User: The target is an EsaB/YukD family protein from Lachnospiraceae.

Target sequence (residues unprefixed): MILVDIYIPSVDKNYDFQVNENISVDNLTMEISEMIGNETKSGKIRETEDFMLCSLDQNKVLKKYNTLKDCGIKNGSRLMLV

Starting antibody Fv (heavy chain H: and light chain L:, each numbered sequentially): VH: QVQLQESGPGLVKPSETLSLTCTVSGGSIINDKYYWGWIRQPPGKGLEWIGSIRYSGRTYYNPSLKSRVTISVDTSKNQFSLKMNSMTAADTAVYYCARMRPPSIIKRLDDTDDYEHYWGQGTLVTVSS VL: QSALTQPPSVSGAPGQRVAISCTGSSANIGAGFGVHWYQQLPRTAPKLLIYGNDKRASGVPDRFSGSQSGTSASLVITGLQPEDEADYFCQSLDSTDRAEVFGTGTKVTVL

The predicted pose of the binder on its target:
Amino acid sequence: MILVDIYIPSVDKNYDFQVNENISVDNLTMEISEMIGNETKSGKIRETEDFMLCSLDQNKVLKKYNTLKDCGIKNGSRLMLV
Amino acid sequence: QVQLQESGPGLVKPSETLSLTCTVSGGSIINDKYYWGWIRQPPGKGLEWIGSIRYSGRTYYNPSLKSRVTISVDTSKNQFSLKMNSMTAADTAVYYCARMRPPSIIKRLDDTDDYEHYWGQGTLVTVSS
Amino acid sequence: QSALTQPPSVSGAPGQRVAISCTGSSANIGAGFGVHWYQQLPRTAPKLLIYGNDKRASGVPDRFSGSQSGTSASLVITGLQPEDEADYFCQSLDSTDRAEVFGTGTKVTVL
Repeated sequence: MILVDIYIPSVDKNYDFQVNENISVDNLTMEISEMIGNETKSGKIRETEDFMLCSLDQNKVLKKYNTLKDCGIKNGSRLMLV
Repeated sequence: QVQLQESGPGLVKPSETLSLTCTVSGGSIINDKYYWGWIRQPPGKGLEWIGSIRYSGRTYYNPSLKSRVTISVDTSKNQFSLKMNSMTAADTAVYYCARMRPPSIIKRLDDTDDYEHYWGQGTLVTVSS
Repeated sequence: QSALTQPPSVSGAPGQRVAISCTGSSANIGAGFGVHWYQQLPRTAPKLLIYGNDKRASGVPDRFSGSQSGTSASLVITGLQPEDEADYFCQSLDSTDRAEVFGTGTKVTVL
């Protein structure tokens, strides 16, 4: 488990998550989208396939089918979900 | 204390529709942490998840059952319901309703470890002509 | 969707240690979904025992413990007691469709 900070512009909030570093980028975005949809009373506007996960530390879009570990994501990494 | 109770017919004819209702007492169905689920267990066999619903009406279904299952919620009655079309003998089982938090990959740091699951006692549904 | 695989039965004498395996795939346990464990006493509904791989539900004795590695999970009961005789089910989530997946179930017999 690693601790990551994820900024989500669509709700203008930062979240601190404990995540398994072996999670794929795709599965992480799915889980975050599920959490946001539940909090906003089914206000989900976009499908998870439309989201991109970016590393703010690396200034790049993370590859969808790589794990966070493969992408070099560590404790304290700063991410953004767009 | 939260309690869940299944209600509905115990006998359903083949090809007909099963309709069950779960009544929640001692707590509110309106909750942003919990899922309201239906699970079945054929006699002497294992557990099979049918589907779940959030108080908002958002539904989740077992893909093998999805074509004939509908789950709904009525927050004003503190109830959620299961309809399953085209029943066959293979659908004979004990049907449970439950309040649960499913397995997750992520945990928000500000989330409490509040995993108070409650299950109904179960109701046997027999499919027979 | 495939059920998670568990041994059909395990047994032990009072005071002994038993372990129950739960084998999944890269699509569920291996994707990082935490594993829940349930105890089902005869003719009763299941009860949550362990959540998130290794956390005990309220009121569960510390002789129950869980772990996860790779695509598998394990429930361990130490100091086996007669009241532990029950069916035990693991549960995970499928990453492709968020379907909840139960294990095949294990009967624990106390000799």

The structures and binding effects discussed here all come from a model, with nothing measured in an assay.

What does H:Tyr60Gln + L:Gly32Asp do?

Model: Predicted affinity falls sharply. In the starting design, H:Tyr60 in CDR-H2 lies against and hydrogen bonds to Glu34 on the target's helix, while L:Gly32 in CDR-L1 only grazes Asn20. The model cannot place the mutant reliably, so its contacts offer no explanation. The starting design remains the template.

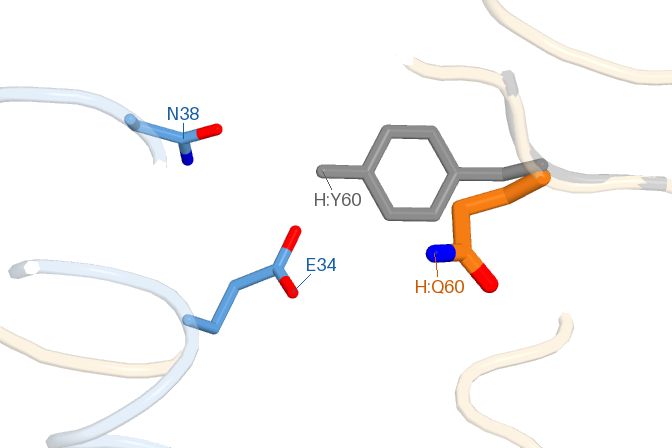
H:Tyr60Gln laid onto the earlier design's pose by Glu34 and Asn38, with the old side chain gray, the new one orange and target residues blue. These views use one predicted model apiece and draw its polar contacts as dashes; the discussion ignores those that don't recur across predictions.

User: What about H:Arg58Asp + H:Lys107Ser?

Model: Computed binding is about level, and the template stays. Position H:58 in CDR-H2 gives up its salt bridge to Glu34 and just brushes Gly43, while H:Tyr55 picks up Lys41. In CDR-H3, H:Ser107 keeps the lysine's backbone hydrogen bond to Gln18, which needs no particular side chain. The salt bridge appears dispensable here.

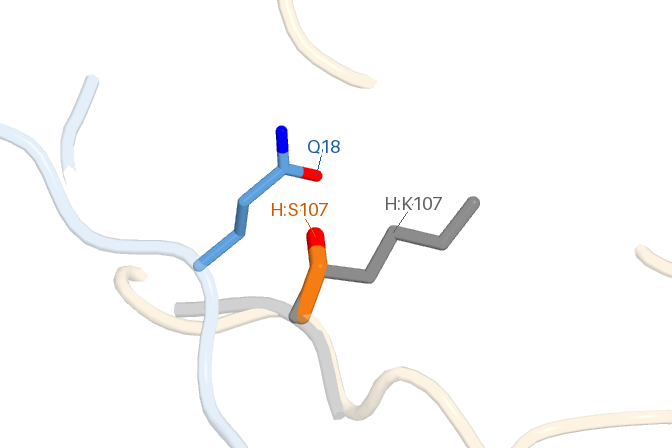
H:Lys107Ser beside the target's Gln18.

User: And H:Ile105Ala + H:Lys107Tyr, both in CDR-H3?

Model: This is a large predicted gain, and the mutant becomes the template. H:Ile105 touched Ile23 and Glu31; the alanine keeps only Ile23. H:Tyr107 preserves the backbone bond to Gln18 and adds contact with Met1. The ring may provide useful nonpolar surface and the alanine may ease crowding, but their contributions cannot be separated.

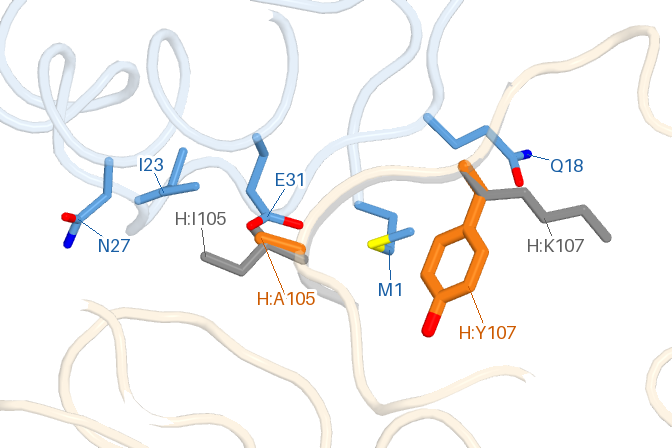
H:Ile105Ala + H:Lys107Tyr with the target's Met1, Gln18, Ile23, Asn27 and Glu31.

User: How does L:Arg98Phe in CDR-L3 fare?

Model: Predicted affinity hardly moves, so the template is unchanged. The arginine's salt bridges to Glu31 and Glu34 give way to a ring resting on Met30 and Glu31. H:Tyr35 loses its hydrogen bonds to Glu34 and Asn38, while H:Ala105 gains a backbone bond to Asn20 and L:Phe33 reaches Asn27. The new contacts seem to offset the lost ones.

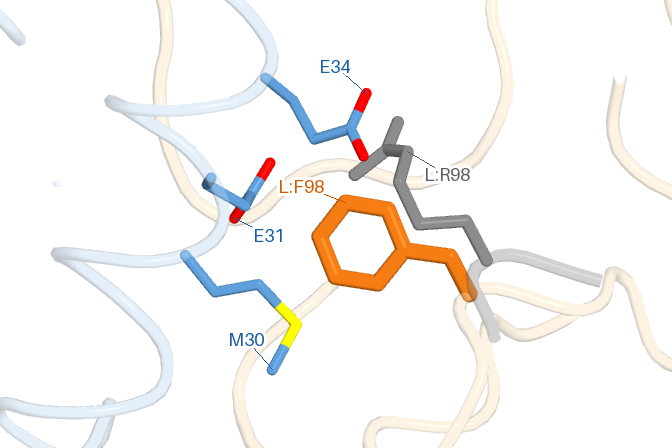
L:Arg98Phe with the target's Met30, Glu31 and Glu34.

User: What happens with H:Ala105His?

Model: The modelled interface deteriorates, and alanine stays. The histidine keeps the Ile23 contact and adds hydrogen bonds to Asn20 and Glu31. Elsewhere, H:Arg101 gains a hold on Met35, but H:Tyr35 and H:Arg54 lose contacts with Asn38, and H:Arg58 loses its salt bridge. A bulkier residue here may shift the binder along the helix, costing more than it adds locally.

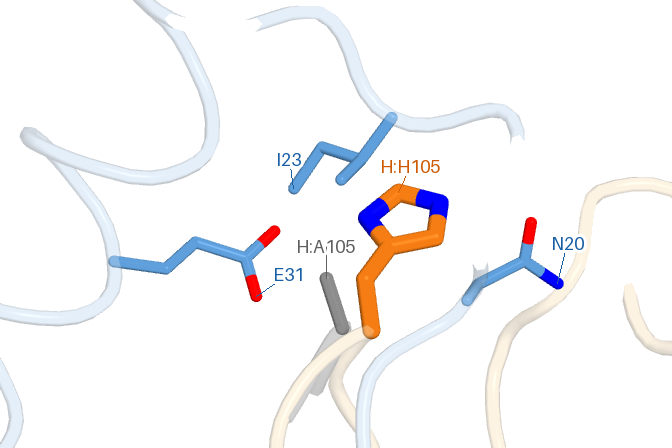
H:Ala105His with the target's Asn20, Ile23 and Glu31.

User: And L:Gly32His?

Model: Computed binding goes up, making this the new template. Where glycine scarcely reached Asn20, histidine settles against both Asn20 and Asn22 in a target loop. H:Arg58 also gains Ile45, L:Phe33 gains Asn27 and L:Arg98 gains Met30, although H:Tyr35 loses its bond to Glu34. A polar ring plausibly suits the loop's amide side chains and fills space that glycine left empty.

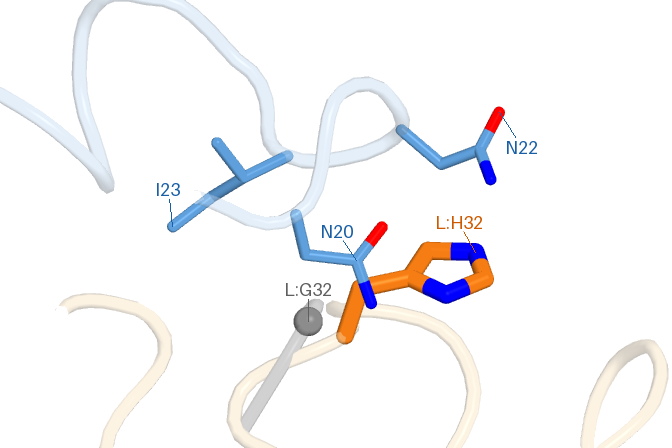
L:Gly32His with the target's Asn20, Asn22 and Ile23.

User: What comes of H:Tyr60Asn + L:Arg98Tyr?

Model: There is no clear predicted change, and neither is adopted. H:Asn60 loses the tyrosine's hold on Glu34. L:Tyr98 keeps Met30 but gives up the salt bridges to Glu31 and Glu34. H:Tyr35 regains its bond to Glu34, perhaps compensating. Again an aromatic ring is tolerated at L:98, and H:Tyr60 looks replaceable in this setting.

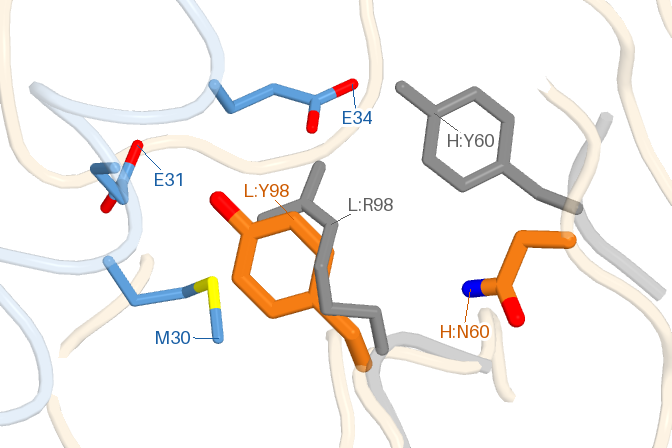
L:Arg98Tyr + H:Tyr60Asn with the target's Met30, Glu31 and Glu34.

User: How about H:Tyr107Ser + H:Leu109Asn?

Model: The pair is expected to hurt badly, so the template stands. H:Ser107 still bonds to the Gln18 backbone but loses Met1. H:Leu109, also in CDR-H3, lay against Leu3, Asp16 and Gln18 and paired with the Asp16 backbone; asparagine holds none of these. L:Arg98 also loses its bridge to Glu34. Removing nonpolar bulk probably loosens the loop from the target's strands, though either substitution could dominate.

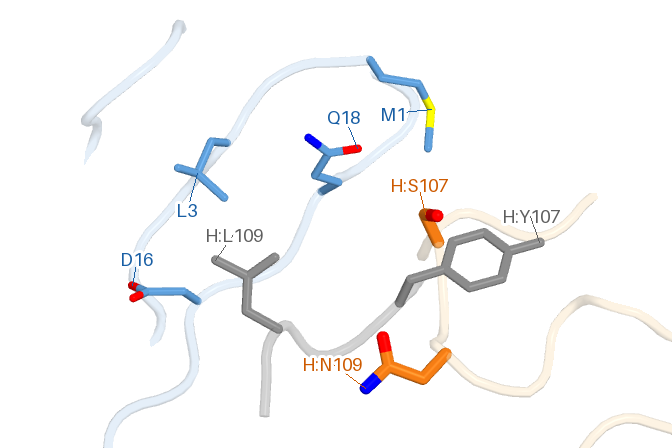
H:Tyr107Ser + H:Leu109Asn with the target's Met1, Leu3, Asp16 and Gln18.

User: What does H:Arg54Ala + H:Arg58Tyr do in CDR-H2?

Model: Predicted affinity rises, and both enter the template. H:Ala54 gives up the arginine's hydrogen bond to Asn38. H:Tyr58 trades the Glu34 salt bridge for broader contact, extending from Ile45 to Gly43 and Lys44. H:Tyr55 and H:Ser56 now meet Lys41, and H:Tyr35 bonds to Glu34 again. Shedding positive charge may let CDR-H2 approach this lysine-bearing loop, but neither substitution is tested alone.

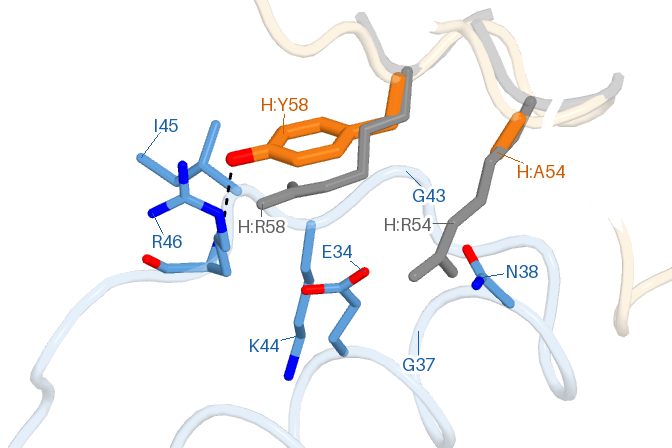
H:Arg58Tyr + H:Arg54Ala with the target's Glu34, Asn38 and Gly43 to Arg46.

User: And H:Ser104Gly + L:Lys55Pro?

Model: Computed binding goes down, and the template is kept. H:Ser104 in CDR-H3 hydrogen bonds to Glu31, which glycine hardly reaches. In CDR-L2, proline loses the lysine's faint contact with Met1. H:Tyr58 also slips off Ile45 and L:Phe33 off Glu31. The missing hydroxyl is a plausible cause, though both substitutions could also alter loop shape.

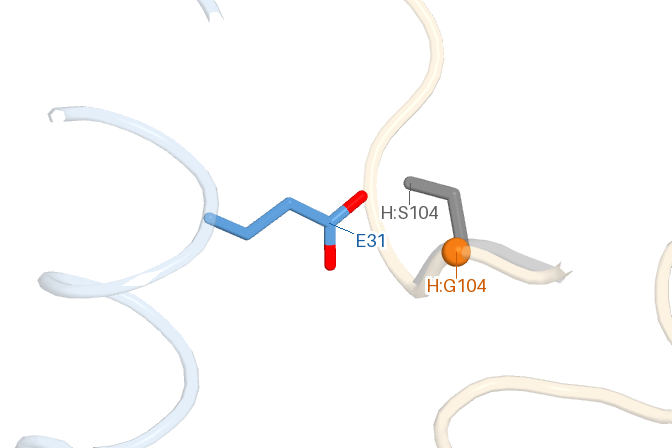
H:Ser104Gly beside the target's Glu31.

User: What about H:Arg108Ile + L:Ser95Ala?

Model: That is a predicted loss, so neither carries forward. H:Arg108 in CDR-H3 stretches across Tyr15, Phe17 and Met35 and forms a salt bridge with Glu39. Isoleucine escapes the like charge of nearby Lys13 but retains only Phe17. Position L:95 in CDR-L3 skims Asn27 either way, so the arginine's lost reach and charge are the likelier explanation.

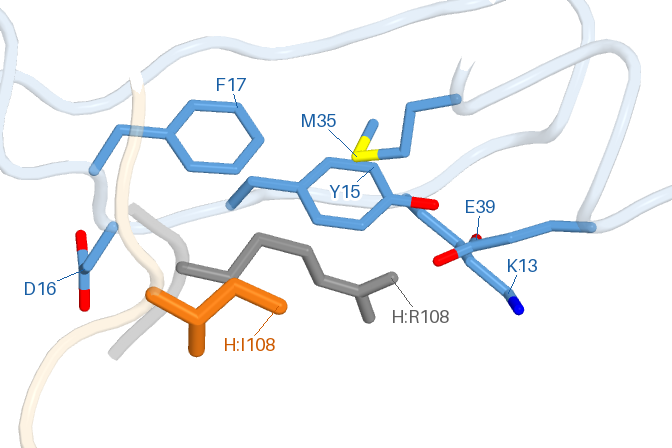
H:Arg108Ile with the target's Lys13, Tyr15, Phe17, Met35 and Glu39.

User: How does L:Asn53Ala + L:Ser95Asp turn out?

Model: Predicted affinity falls, leaving the template as it is. Position L:53 in CDR-L2 loses a marginal contact with Asn20, and L:Asp95 only brushes Asn27 and Met30. L:Phe33 leaves Ile23, while L:Arg98 gains a salt bridge to Glu31. These small shifts do not clearly explain the result, although added negative charge may be unwelcome near the acidic helix.

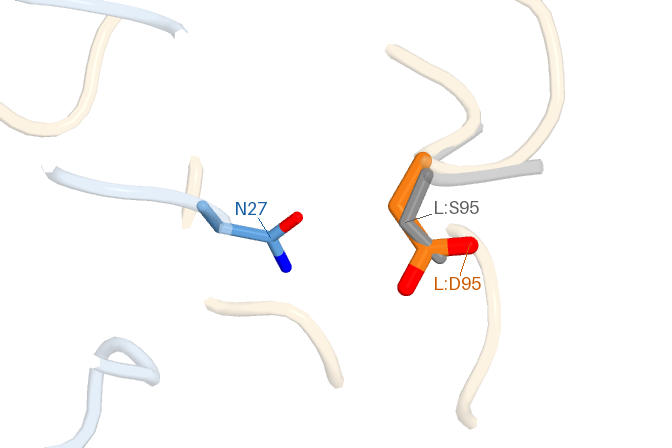
L:Ser95Asp beside the target's Asn27.

User: And H:Ser56Arg in CDR-H2?

Model: The modelled interface is about as good as before, and serine stays. Arginine keeps the Lys41 contact and adds hydrogen bonds to the backbone of Asn38 and Thr40, while H:Tyr58 bonds to the Gly43 backbone. However, H:Tyr55 loses Lys41 and H:Asp32 loses Asn38. The gains and losses appear to cancel.

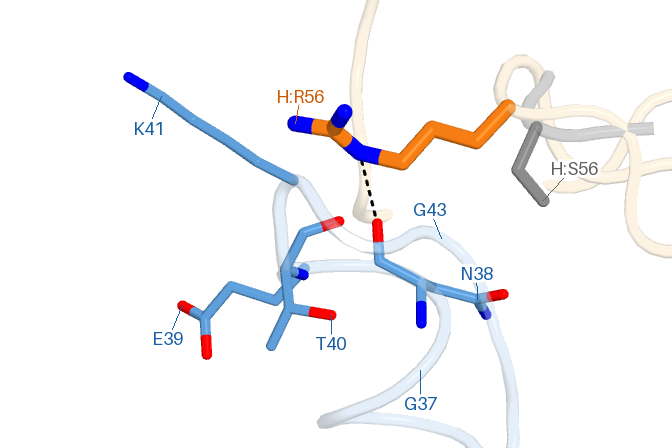
H:Ser56Arg with the target's Gly37 to Lys41 and Gly43.

User: What happens with L:Ala31Gly + L:Arg98Asn?

Model: Computed binding drops steeply, and the template holds. Position L:31 in CDR-L1 remains at the fringe of Ile23 and Asn27. In this template L:Arg98 bridges to Glu34 and lies against Arg46 despite their like charges; asparagine offers just a hydrogen bond to Glu34. L:Phe33 also loses Ile23. Since uncharged rings were tolerated earlier, lost size may matter more than lost charge, and glycine may also loosen CDR-L1.

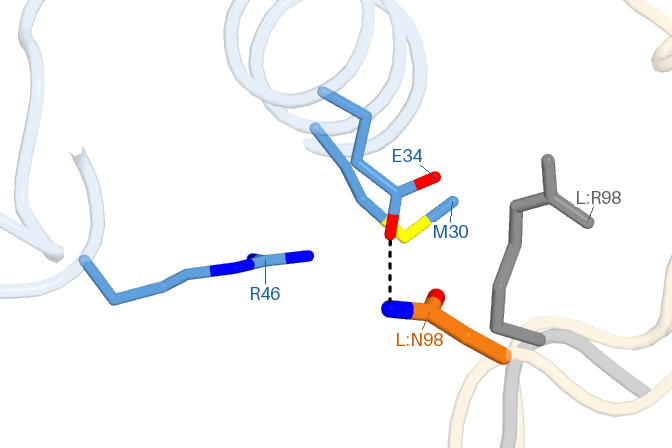
L:Arg98Asn with the target's Met30, Glu34 and Arg46.

User: What about H:Asp32Ser + L:Arg98Leu?

Model: The predicted loss is large, and both are set aside. H:Ser32 in CDR-H1 keeps the aspartate's contacts with Asn38 and Glu39 without its like charge. L:Leu98 leaves Glu34 and Arg46 and touches only Met30. That points toward L:98, but tyrosine was tolerated with the same limited contact in an earlier template, so contacts alone do not account for the drop.

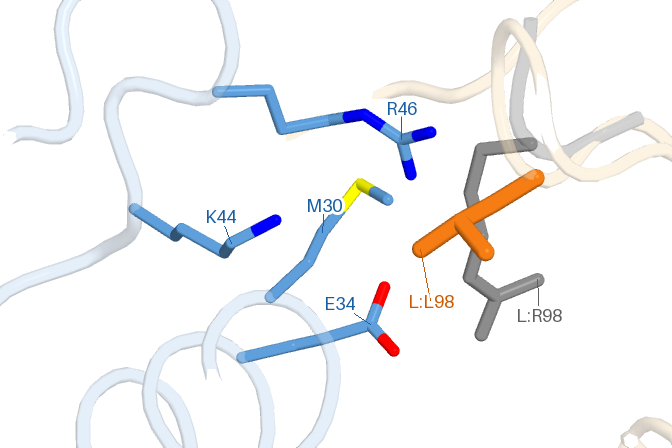
L:Arg98Leu with the target's Met30, Glu34, Lys44 and Arg46.

User: And H:Ser104Arg + H:Tyr107Pro?

Model: The modelled interface deteriorates markedly, so the template is retained. H:Arg104 trades serine's hydrogen bond to Glu31 for a salt bridge with Glu34, lying against both. H:Pro107 loses Met1 and the backbone bond to Gln18, consistent with proline having no amide hydrogen to donate. H:Asp32 and H:Tyr35 also lose contacts with the helix. Broken strand pairing is a likely cause, though the larger residue at H:104 may contribute.

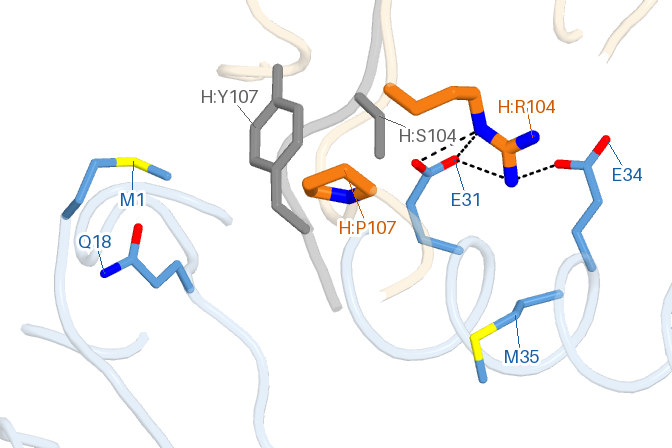
H:Tyr107Pro + H:Ser104Arg with the target's Met1, Gln18, Glu31, Glu34 and Met35.

User: What does L:His32Leu do?

Model: It is expected to hurt, and histidine stays. Both side chains touch Asn22, but with leucine H:Ala105 loses its backbone bond to Asn20, and both H:Ala105 and L:Phe33 leave Ile23. New CDR-H3 contacts with Gln18, Glu31 and Met35 apparently fail to compensate. Histidine's polarity or flat shape seems to matter beyond simply filling space.

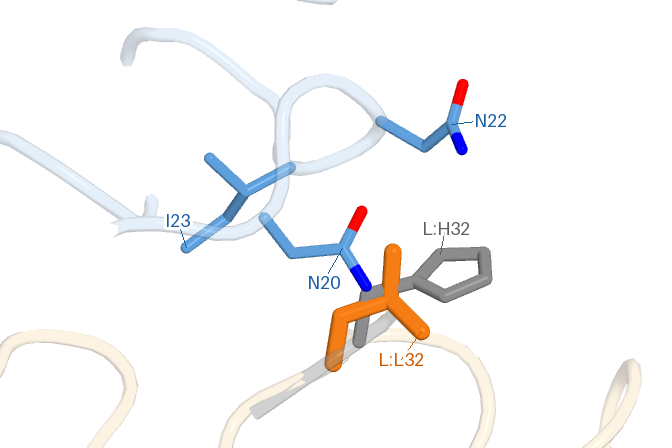
L:His32Leu with the target's Asn20, Asn22 and Ile23.

User: Which design is best overall, and what does this target want from a binder?

Model: The best is the current template, H:Arg54Ala + H:Arg58Tyr + H:Ile105Ala + H:Lys107Tyr + L:Gly32His. Its predicted binding is far above the starting design's, and its interface is modelled with confidence.

Final sequence: VH: QVQLQESGPGLVKPSETLSLTCTVSGGSIINDKYYWGWIRQPPGKGLEWIGSIAYSGYTYYNPSLKSRVTISVDTSKNQFSLKMNSMTAADTAVYYCARMRPPSAIYRLDDTDDYEHYWGQGTLVTVSS VL: QSALTQPPSVSGAPGQRVAISCTGSSANIGAHFGVHWYQQLPRTAPKLLIYGNDKRASGVPDRFSGSQSGTSASLVITGLQPEDEADYFCQSLDSTDRAEVFGTGTKVTVL

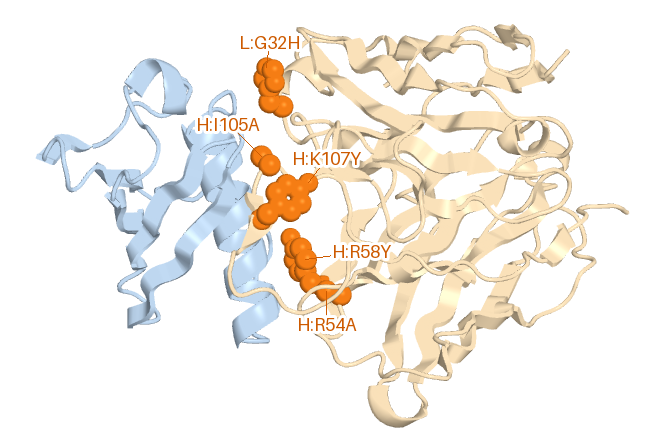
The whole final complex, with the target pale blue, the binder pale orange and side chains that differ from the start as orange spheres.

The predictions favor a CDR-H3 that pairs with the target's strand through the backbones of H:107 and H:109, with an aromatic ring at H:107 against Met1 and leucine at H:109 against Leu3. H:Ile106, never varied, sits among Phe17, Val19 and Ile32. They also favor a long, positive side chain at H:108 reaching Glu39, a small one at H:105 and serine at H:104 bonding to Glu31.

Around that core, they favor histidine at L:32 by the asparagine loop, and alanine at H:54 together with tyrosine at H:58 along Gly43 to Ile45. At L:98, arginine is retained, with aromatic rings tolerated in earlier templates.

The changes to avoid are histidine at H:105 and leucine at L:32. With less certainty, since they come only in pairs, so are proline at H:107, a small polar residue at H:109 and shorter nonaromatic side chains at H:108 or L:98. Extra hydrogen bonds or salt bridges bring no reliable predicted gain when neighboring contacts are lost.